# Reading the interface between a minibinder and a Pseudomonas Ig-like domain

The target, from a bacterial Ig-like domain-containing protein of Pseudomonas: MVTSQGDDNMATSTQELKAPKIDEPSEGARVENQVRFKGAGVPGATVQITKVEDQHLVLTTLVLADGTWAGTANENLEGLITVSAFQTLNQNTSPASPHRKFTVK

The starting binder, 90 residues long: DQLMSEEEFRQLLKDVKEYFEENEDKLGRNPEQMDWLKNVYNFLDQAEEELEKGGSLSPETRELLQEVRSTMIRIYIEIKRALERRKKQQ

The two are predicted to dock like this:
Amino acid sequence: MVTSQGDDNMATSTQELKAPKIDEPSEGARVENQVRFKGAGVPGATVQITKVEDQHLVLTTLVLADGTWAGTANENLEGLITVSAFQTLNQNTSPASPHRKFTVK
Amino acid sequence: DQLMSEEEFRQLLKDVKEYFEENEDKLGRNPEQMDWLKNVYNFLDQAEEELEKGGSLSPETRELLQEVRSTMIRIYIEIKRALERRKKQQ
């Protein structure tokens, strides 16, 4: 069950994987569907964004070599939305990011 | 639960294509990007596989995927050449 693969990471040393950063939508933004998310993370990781209230997955995307990621929500969103993001690299999953709140018309 | 819809996948492919077009030479000269490139390839393959469980991809999406994969292969080849050149400097 437990693996030693955490010490055999490919791109970085054995540093703990940090939460990804959500850059857009900015805190308190008012946006329209389809909602675009943008941010930063560890190159090669997969970023997943969930609605905090029900843990519904709204985006899965990847972090590019320059450390940026972006994607469009997988569904229309409505009203006040709170999301959090986490990233996974080589079966190591980061903590969740701070909550990001925004409103969708 | 799907990883993403076909529309999401198509948009991801467009974003990745643009990134590669802007950065192909830089990526090809940096052998440390080999593992990143492999991770991206595997993710795209996983996403394609999941979407095909729900039906065939549109021709537009398949063309974008092919374009991205072709560019990734070119970058992979350049990284291998860069590694070979570094070994010969010894």

The site is a surface of the target formed by strand residues Gly44, Thr46, Gln48, Val58 to Leu64, Ala70 and Thr72, with loop residues such as Pro43, Leu57, Ala65, Asp66 and Asn74 around them. All structures and outcomes here come from computational modelling and have not been tested by experiment.

Every mutation is in the binder, and each variant is made from and compared with the incumbent, the best design so far. The first incumbent is the starting binder, which has no reliable placement on the target, so its residues have no assignable contacts.

## The binder's first two helices and N-terminal loop

What does leucine in place of Trp36, in helix 2, do to the starting binder? It is predicted to impair binding, and the placement remains uncertain. Leucine offers less surface than tryptophan and lacks its hydrogen-bonding ring NH, either of which could matter.

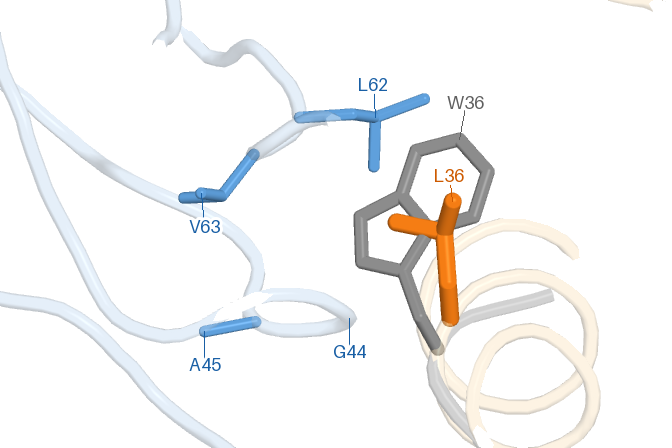
Leucine in place of Trp36, superposed near target Gly44, Leu62 and Val63, with the old side chain gray, the new one orange and target residues blue. In every panel, a dashed line is a polar contact in that particular model; the discussion ignores those that don't recur across predictions.

How does aspartate in place of Met4, in the N-terminal loop, compare? This variant is inferior by the score and also lacks a dependable position. A flexible nonpolar side chain has become short and charged, so it may be harder to bury.

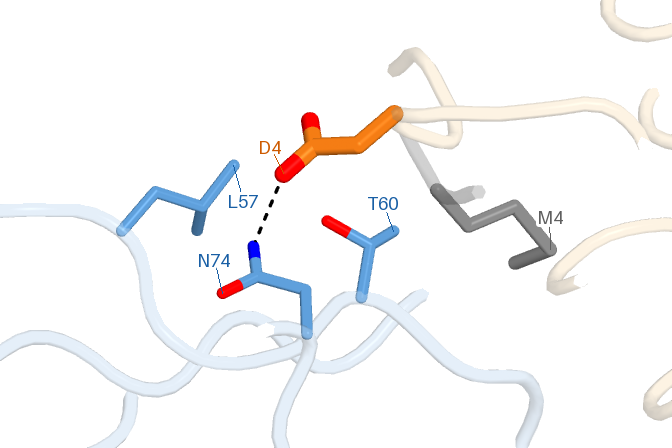
Aspartate in place of Met4, with target Leu57, Thr60 and Asn74.

Suppose helix 1 takes aspartate in place of Glu8 and alanine in place of Leu12: what follows? The calculation disfavors the pair, and no clear complex emerges. Both side chains get shorter, but their effects cannot be separated.

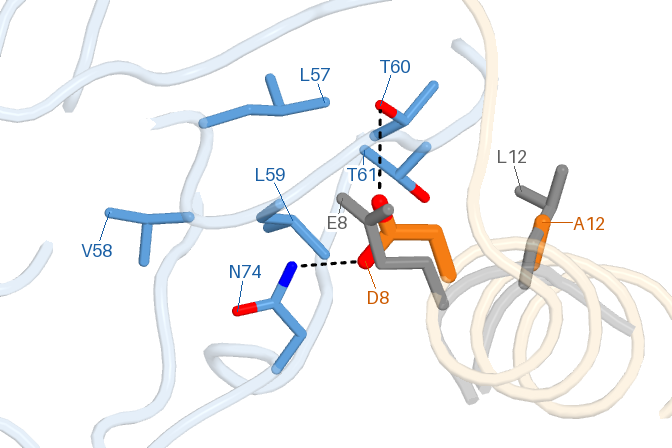
Aspartate in place of Glu8 and alanine in place of Leu12, superposed near target Leu57 to Thr61 and Asn74.

What about threonine in place of Leu3 in the loop, with tyrosine in place of Val16 in helix 1? Together they are predicted to be harmful. The binder's position is still unresolved, leaving no contacts to explain the result.

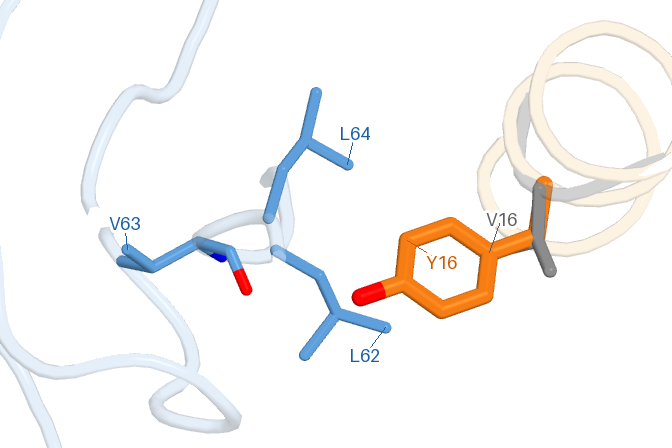
Tyrosine in place of Val16, superposed near target Leu62, Val63 and Leu64.

How does the binder fare with isoleucine in place of Leu12 and glutamate in place of Asn39, in helix 2? The score ranks it below the incumbent, again without a trustworthy placement. The cost could lie in isoleucine's branching, the added charge or both.

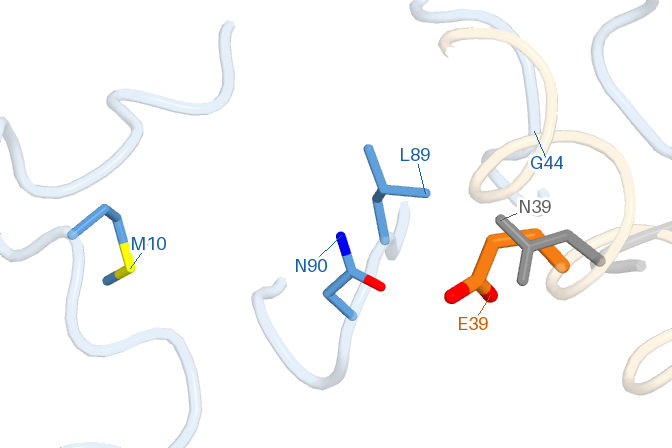
Glutamate in place of Asn39, with target Met10, Gly44, Leu89 and Asn90.

And phenylalanine in place of Asn39, on its own? This is disfavored too. The binder finds no settled position, and the model offers no structural explanation.

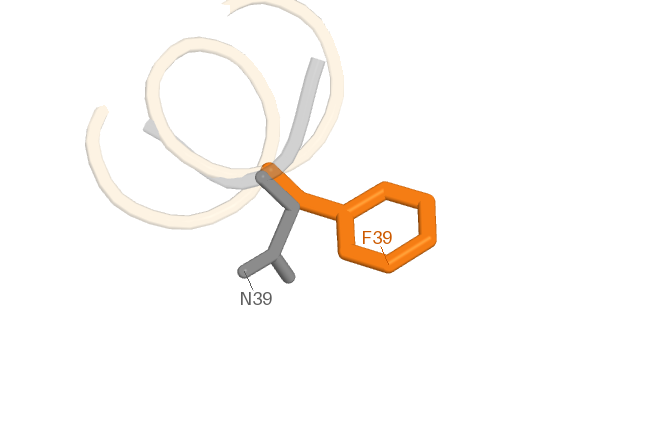
Phenylalanine in place of Asn39, superposed, with no target residue near enough to draw.

What happens with serine in place of Asp1, at the tip of the loop? The mutation is predicted to improve binding, and this variant becomes the incumbent. The binder now has a credible placement, although Ser1 makes no lasting contact with the target. Removing a negative charge may help indirectly, but the contacts do not account for the gain.

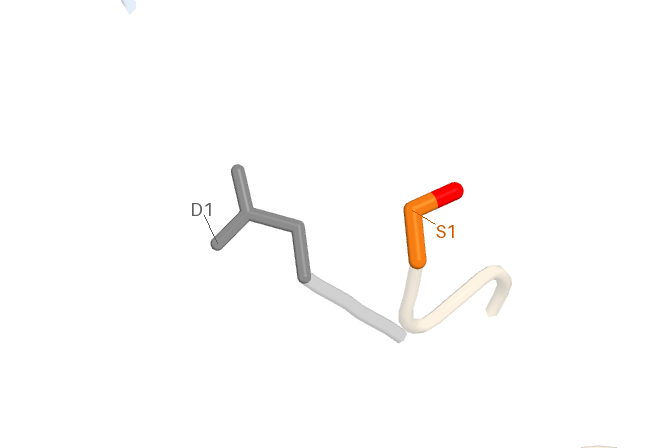
Serine in place of Asp1, superposed, with no target residue near enough to draw.

## Around target Thr60 and Leu62

In the new incumbent, binder Met4 rests against target Thr60. What is the effect of serine in place of Met4? The variant is far inferior by the score, and its placement becomes unreliable. Serine, like aspartate before it, is short and polar, which suggests that this position needs a longer nonpolar side chain to cover the threonine.

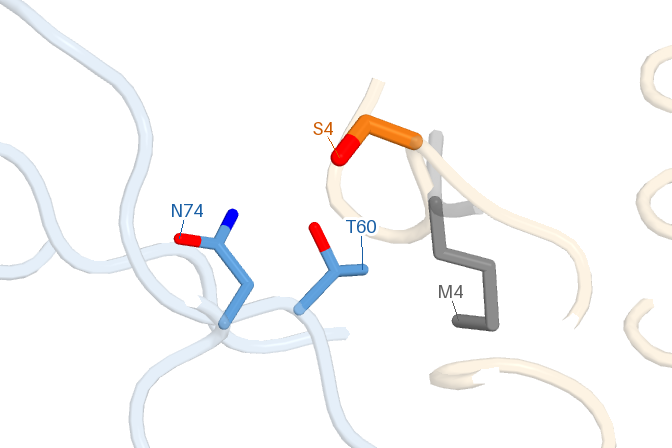
Serine in place of Met4, overlaid on the incumbent's pose beside target Thr60 and Asn74.

Binder Gln2 has no consistent partner on the target. Does lysine in place of Gln2 matter? It is predicted to be harmless, with essentially no change, and the incumbent stays. Lysine finds no partner either, so this position probably faces solvent.

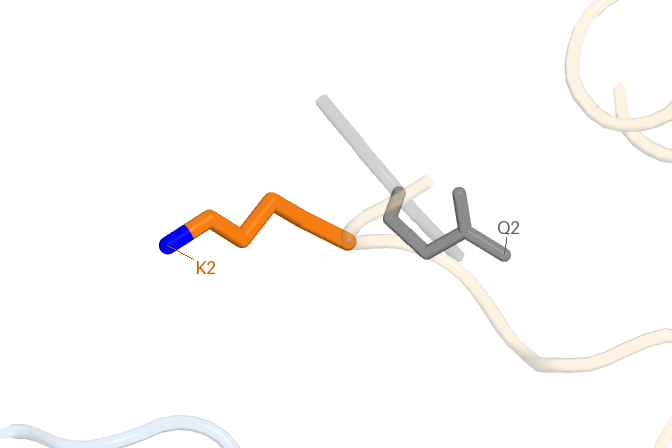
Lysine in place of Gln2, superposed, with no target residue near enough to draw.

Binder Asp15, in helix 1, makes no stable contact, while Phe43, in helix 2, lies against target Thr46 and Leu62. What comes of glutamate in place of Asp15 with histidine in place of Phe43? The calculation disfavors the combination, and the binder loses its defined position. The smaller, more polar histidine ring may suit that patch poorly, though the glutamate could also contribute.

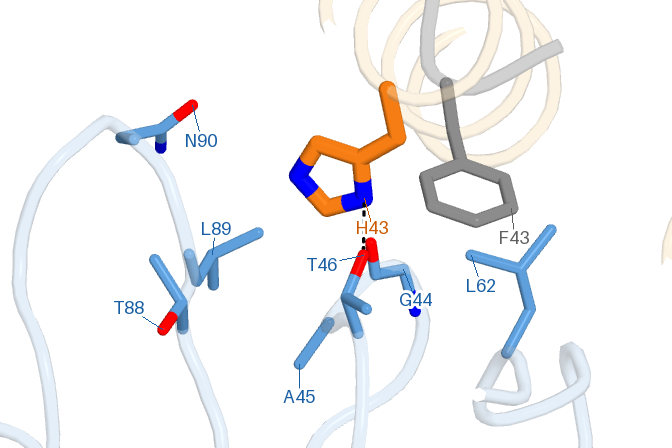
Histidine in place of Phe43, with target residues including Thr46, Leu62 and Leu89.

How about leucine in place of Gln2, which has no regular contact, together with leucine in place of Phe43, which covers target Thr46 and Leu62? The pair is predicted to impair binding, and the placement is again uncertain. Since position 2 tolerates lysine, the loss of the ring is the likelier cause, but this variant cannot establish that.

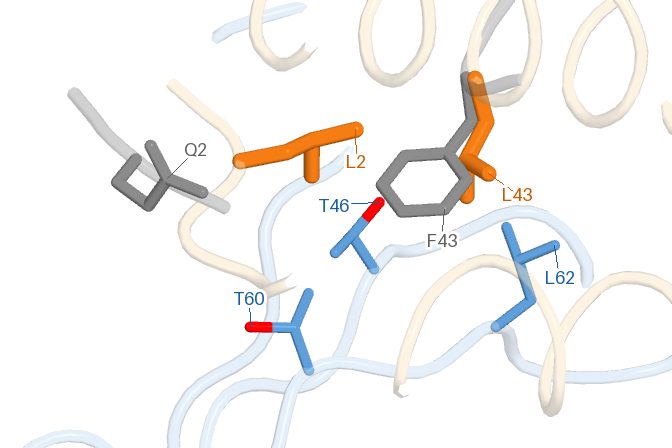
Leucine in place of both Phe43 and Gln2, overlaid on the incumbent's pose with target Thr46, Thr60 and Leu62.

## The target's Leu64 to Ala70 stretch

Binder Asp15 has no steady hold on the target. What does isoleucine in place of Asp15 do? This variant is superior by the score and takes over as the incumbent. Ile15 only grazes target Leu64, Ala70 and Gly71. Meanwhile, binder Tyr19, a helical turn away, gains packing against target Ala65 and a hydrogen bond to the backbone of target Asp66. Exchanging a charge for a nonpolar group plausibly lets helix 1 settle against this largely nonpolar patch.

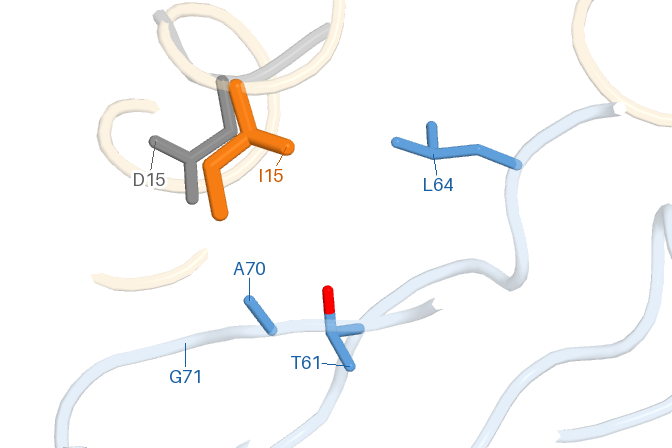
Isoleucine in place of Asp15, superposed near target Thr61, Leu64, Ala70 and Gly71.

Binder Tyr19 now lies across target Leu64, Ala65 and Asp66 and makes that backbone hydrogen bond. What follows from histidine in place of Tyr19? The mutation is predicted to be very harmful, and no reliable complex remains. Histidine is aromatic and can form hydrogen bonds, but it is probably too short to reproduce both tyrosine's packing and the reach of its hydroxyl.

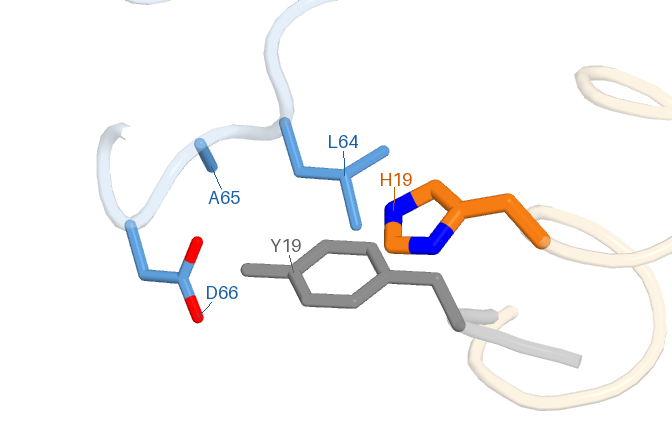
Histidine in place of Tyr19, with target Leu64, Ala65 and Asp66.

## The target's Val58 to Leu62 strand and its neighbors

Binder Glu8 touches target Asn74, whereas Asn42, in helix 2, has no persistent contact. How does the design respond to glutamine in place of Glu8 and arginine in place of Asn42? The calculation strongly favors this variant, which becomes the incumbent with both mutations.

Gln8 keeps the contact with target Asn74 and adds hydrogen bonds to the backbones of target Val58 and Thr72. Binder Gln11 also gains a hydrogen bond to target Thr72, and binder Val40 now meets target Leu62. Arg42 has no steady partner. Glutamine's amide can donate hydrogen bonds to backbone carbonyls, which charged glutamate cannot, so it offers a plausible explanation. However, neither mutation is tested alone, and both make the binder's net charge more positive.

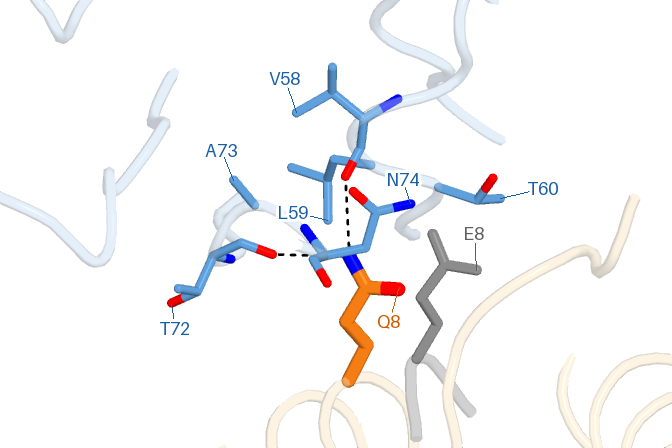
Glutamine in place of Glu8, with target residues including Val58, Thr72 and Asn74.

Binder Phe43 now spans target Thr46, Thr60 and Leu62. What does leucine in place of Phe43 do by itself? It is predicted to impair binding severely, and the placement is no longer dependable. This time the effect belongs to position 43 alone. Nonpolar character is apparently not enough, and the broad, flat ring may be needed to cover these side chains together.

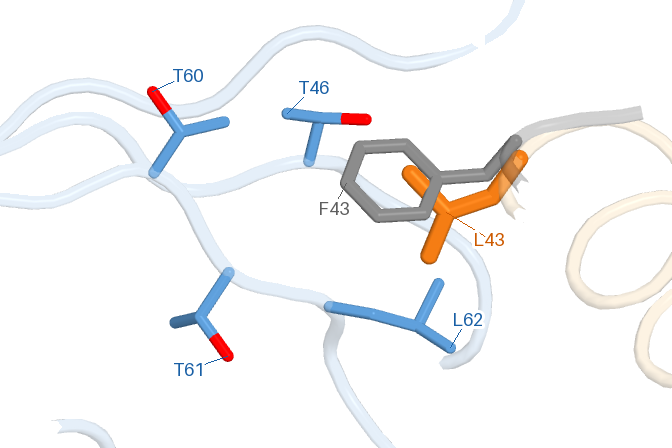
Leucine in place of Phe43, overlaid on the incumbent's pose with target Thr46, Thr60, Thr61 and Leu62.

Binder Leu3 sits against target Thr60 and hydrogen-bonds to it through its own backbone. What is the result of threonine in place of Leu3? By the score, the variant is far inferior. Thr3 touches target Leu57 instead, and both interactions with Thr60 disappear. Threonine has the same backbone groups, so leucine's packing probably holds the loop where that hydrogen bond can form.

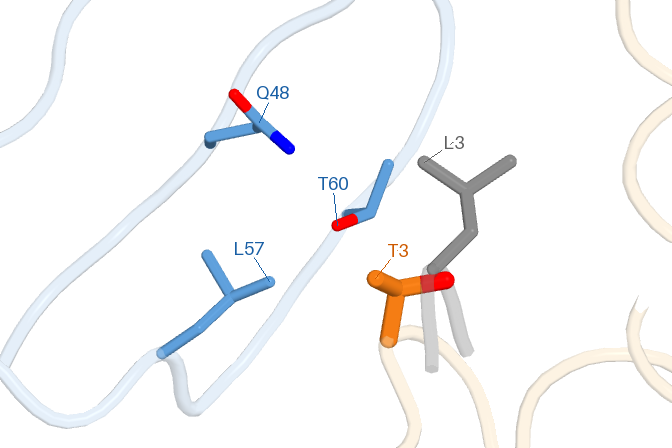
Threonine in place of Leu3, with target Gln48, Leu57 and Thr60.

Binder Gln11 hydrogen-bonds to target Thr72, and Phe43 covers target Thr46, Thr60 and Leu62. What happens with tryptophan in place of Gln11 and tyrosine in place of Phe43? The pair is heavily disfavored by the calculation, and the binder's position becomes uncertain. Tryptophan replaces a hydrogen-bonding amide with a bulky ring, and tyrosine adds a hydroxyl that may be hard to bury. Either could be responsible.

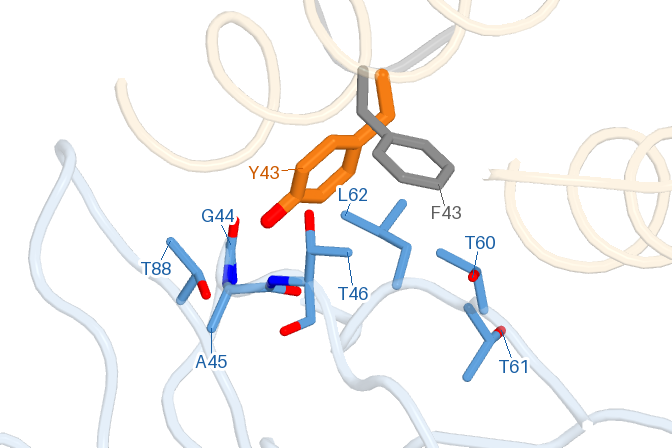
Tyrosine in place of Phe43, overlaid on the incumbent's pose with target residues including Thr46, Thr60 and Leu62.

## The interface as a whole

The best design overall carries Ser1, Gln8, Ile15 and Arg42. It is far superior to the starting binder by the score, and its interface is predicted with confidence.

Its sequence: SQLMSEEQFRQLLKIVKEYFEENEDKLGRNPEQMDWLKNVYRFLDQAEEELEKGGSLSPETRELLQEVRSTMIRIYIEIKRALERRKKQQ

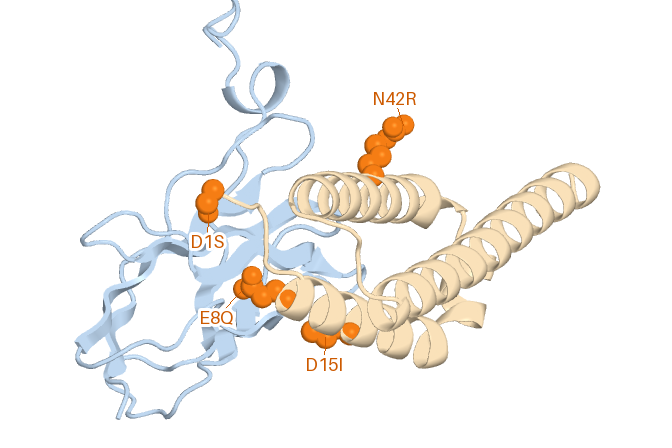
The whole final complex, with the target pale blue, the binder pale orange and the side chains that differ from the start as orange spheres.

The predictions favor a binder that covers target Thr60 and Leu62 with sizable nonpolar side chains. Binder Leu3 and Met4 meet Thr60, Leu12 and Val40 meet Leu62, and Phe43 spans both along with Thr46. Single mutations support keeping Leu3, Met4 and Phe43, while the roles of Leu12 and Val40 are inferred mainly from their contacts.

Around target Leu64 to Asp66, the models favor large aromatics that also hydrogen-bond to the backbone. Binder Tyr19 bonds to target Asp66, and binder Trp36 bonds to target Val63 while lying against Pro43, Leu64 and Ala65. Nearby, isoleucine is preferred to aspartate at binder position 15, where it rests on target Ala70 in the final model. Toward target Val58 and Thr72, the neutral amides of binder Gln8 and Gln11 supply hydrogen bonds, although neither is tested in isolation and Gln8 arrives together with Arg42.

The calculations argue against short polar residues at binder positions 3 and 4, smaller side chains at 19, 36 and 43, and phenylalanine at 39, where asparagine ends up against target Gly44. They prefer serine to aspartate at position 1 for reasons the contacts leave open, and they accept either glutamine or lysine at position 2.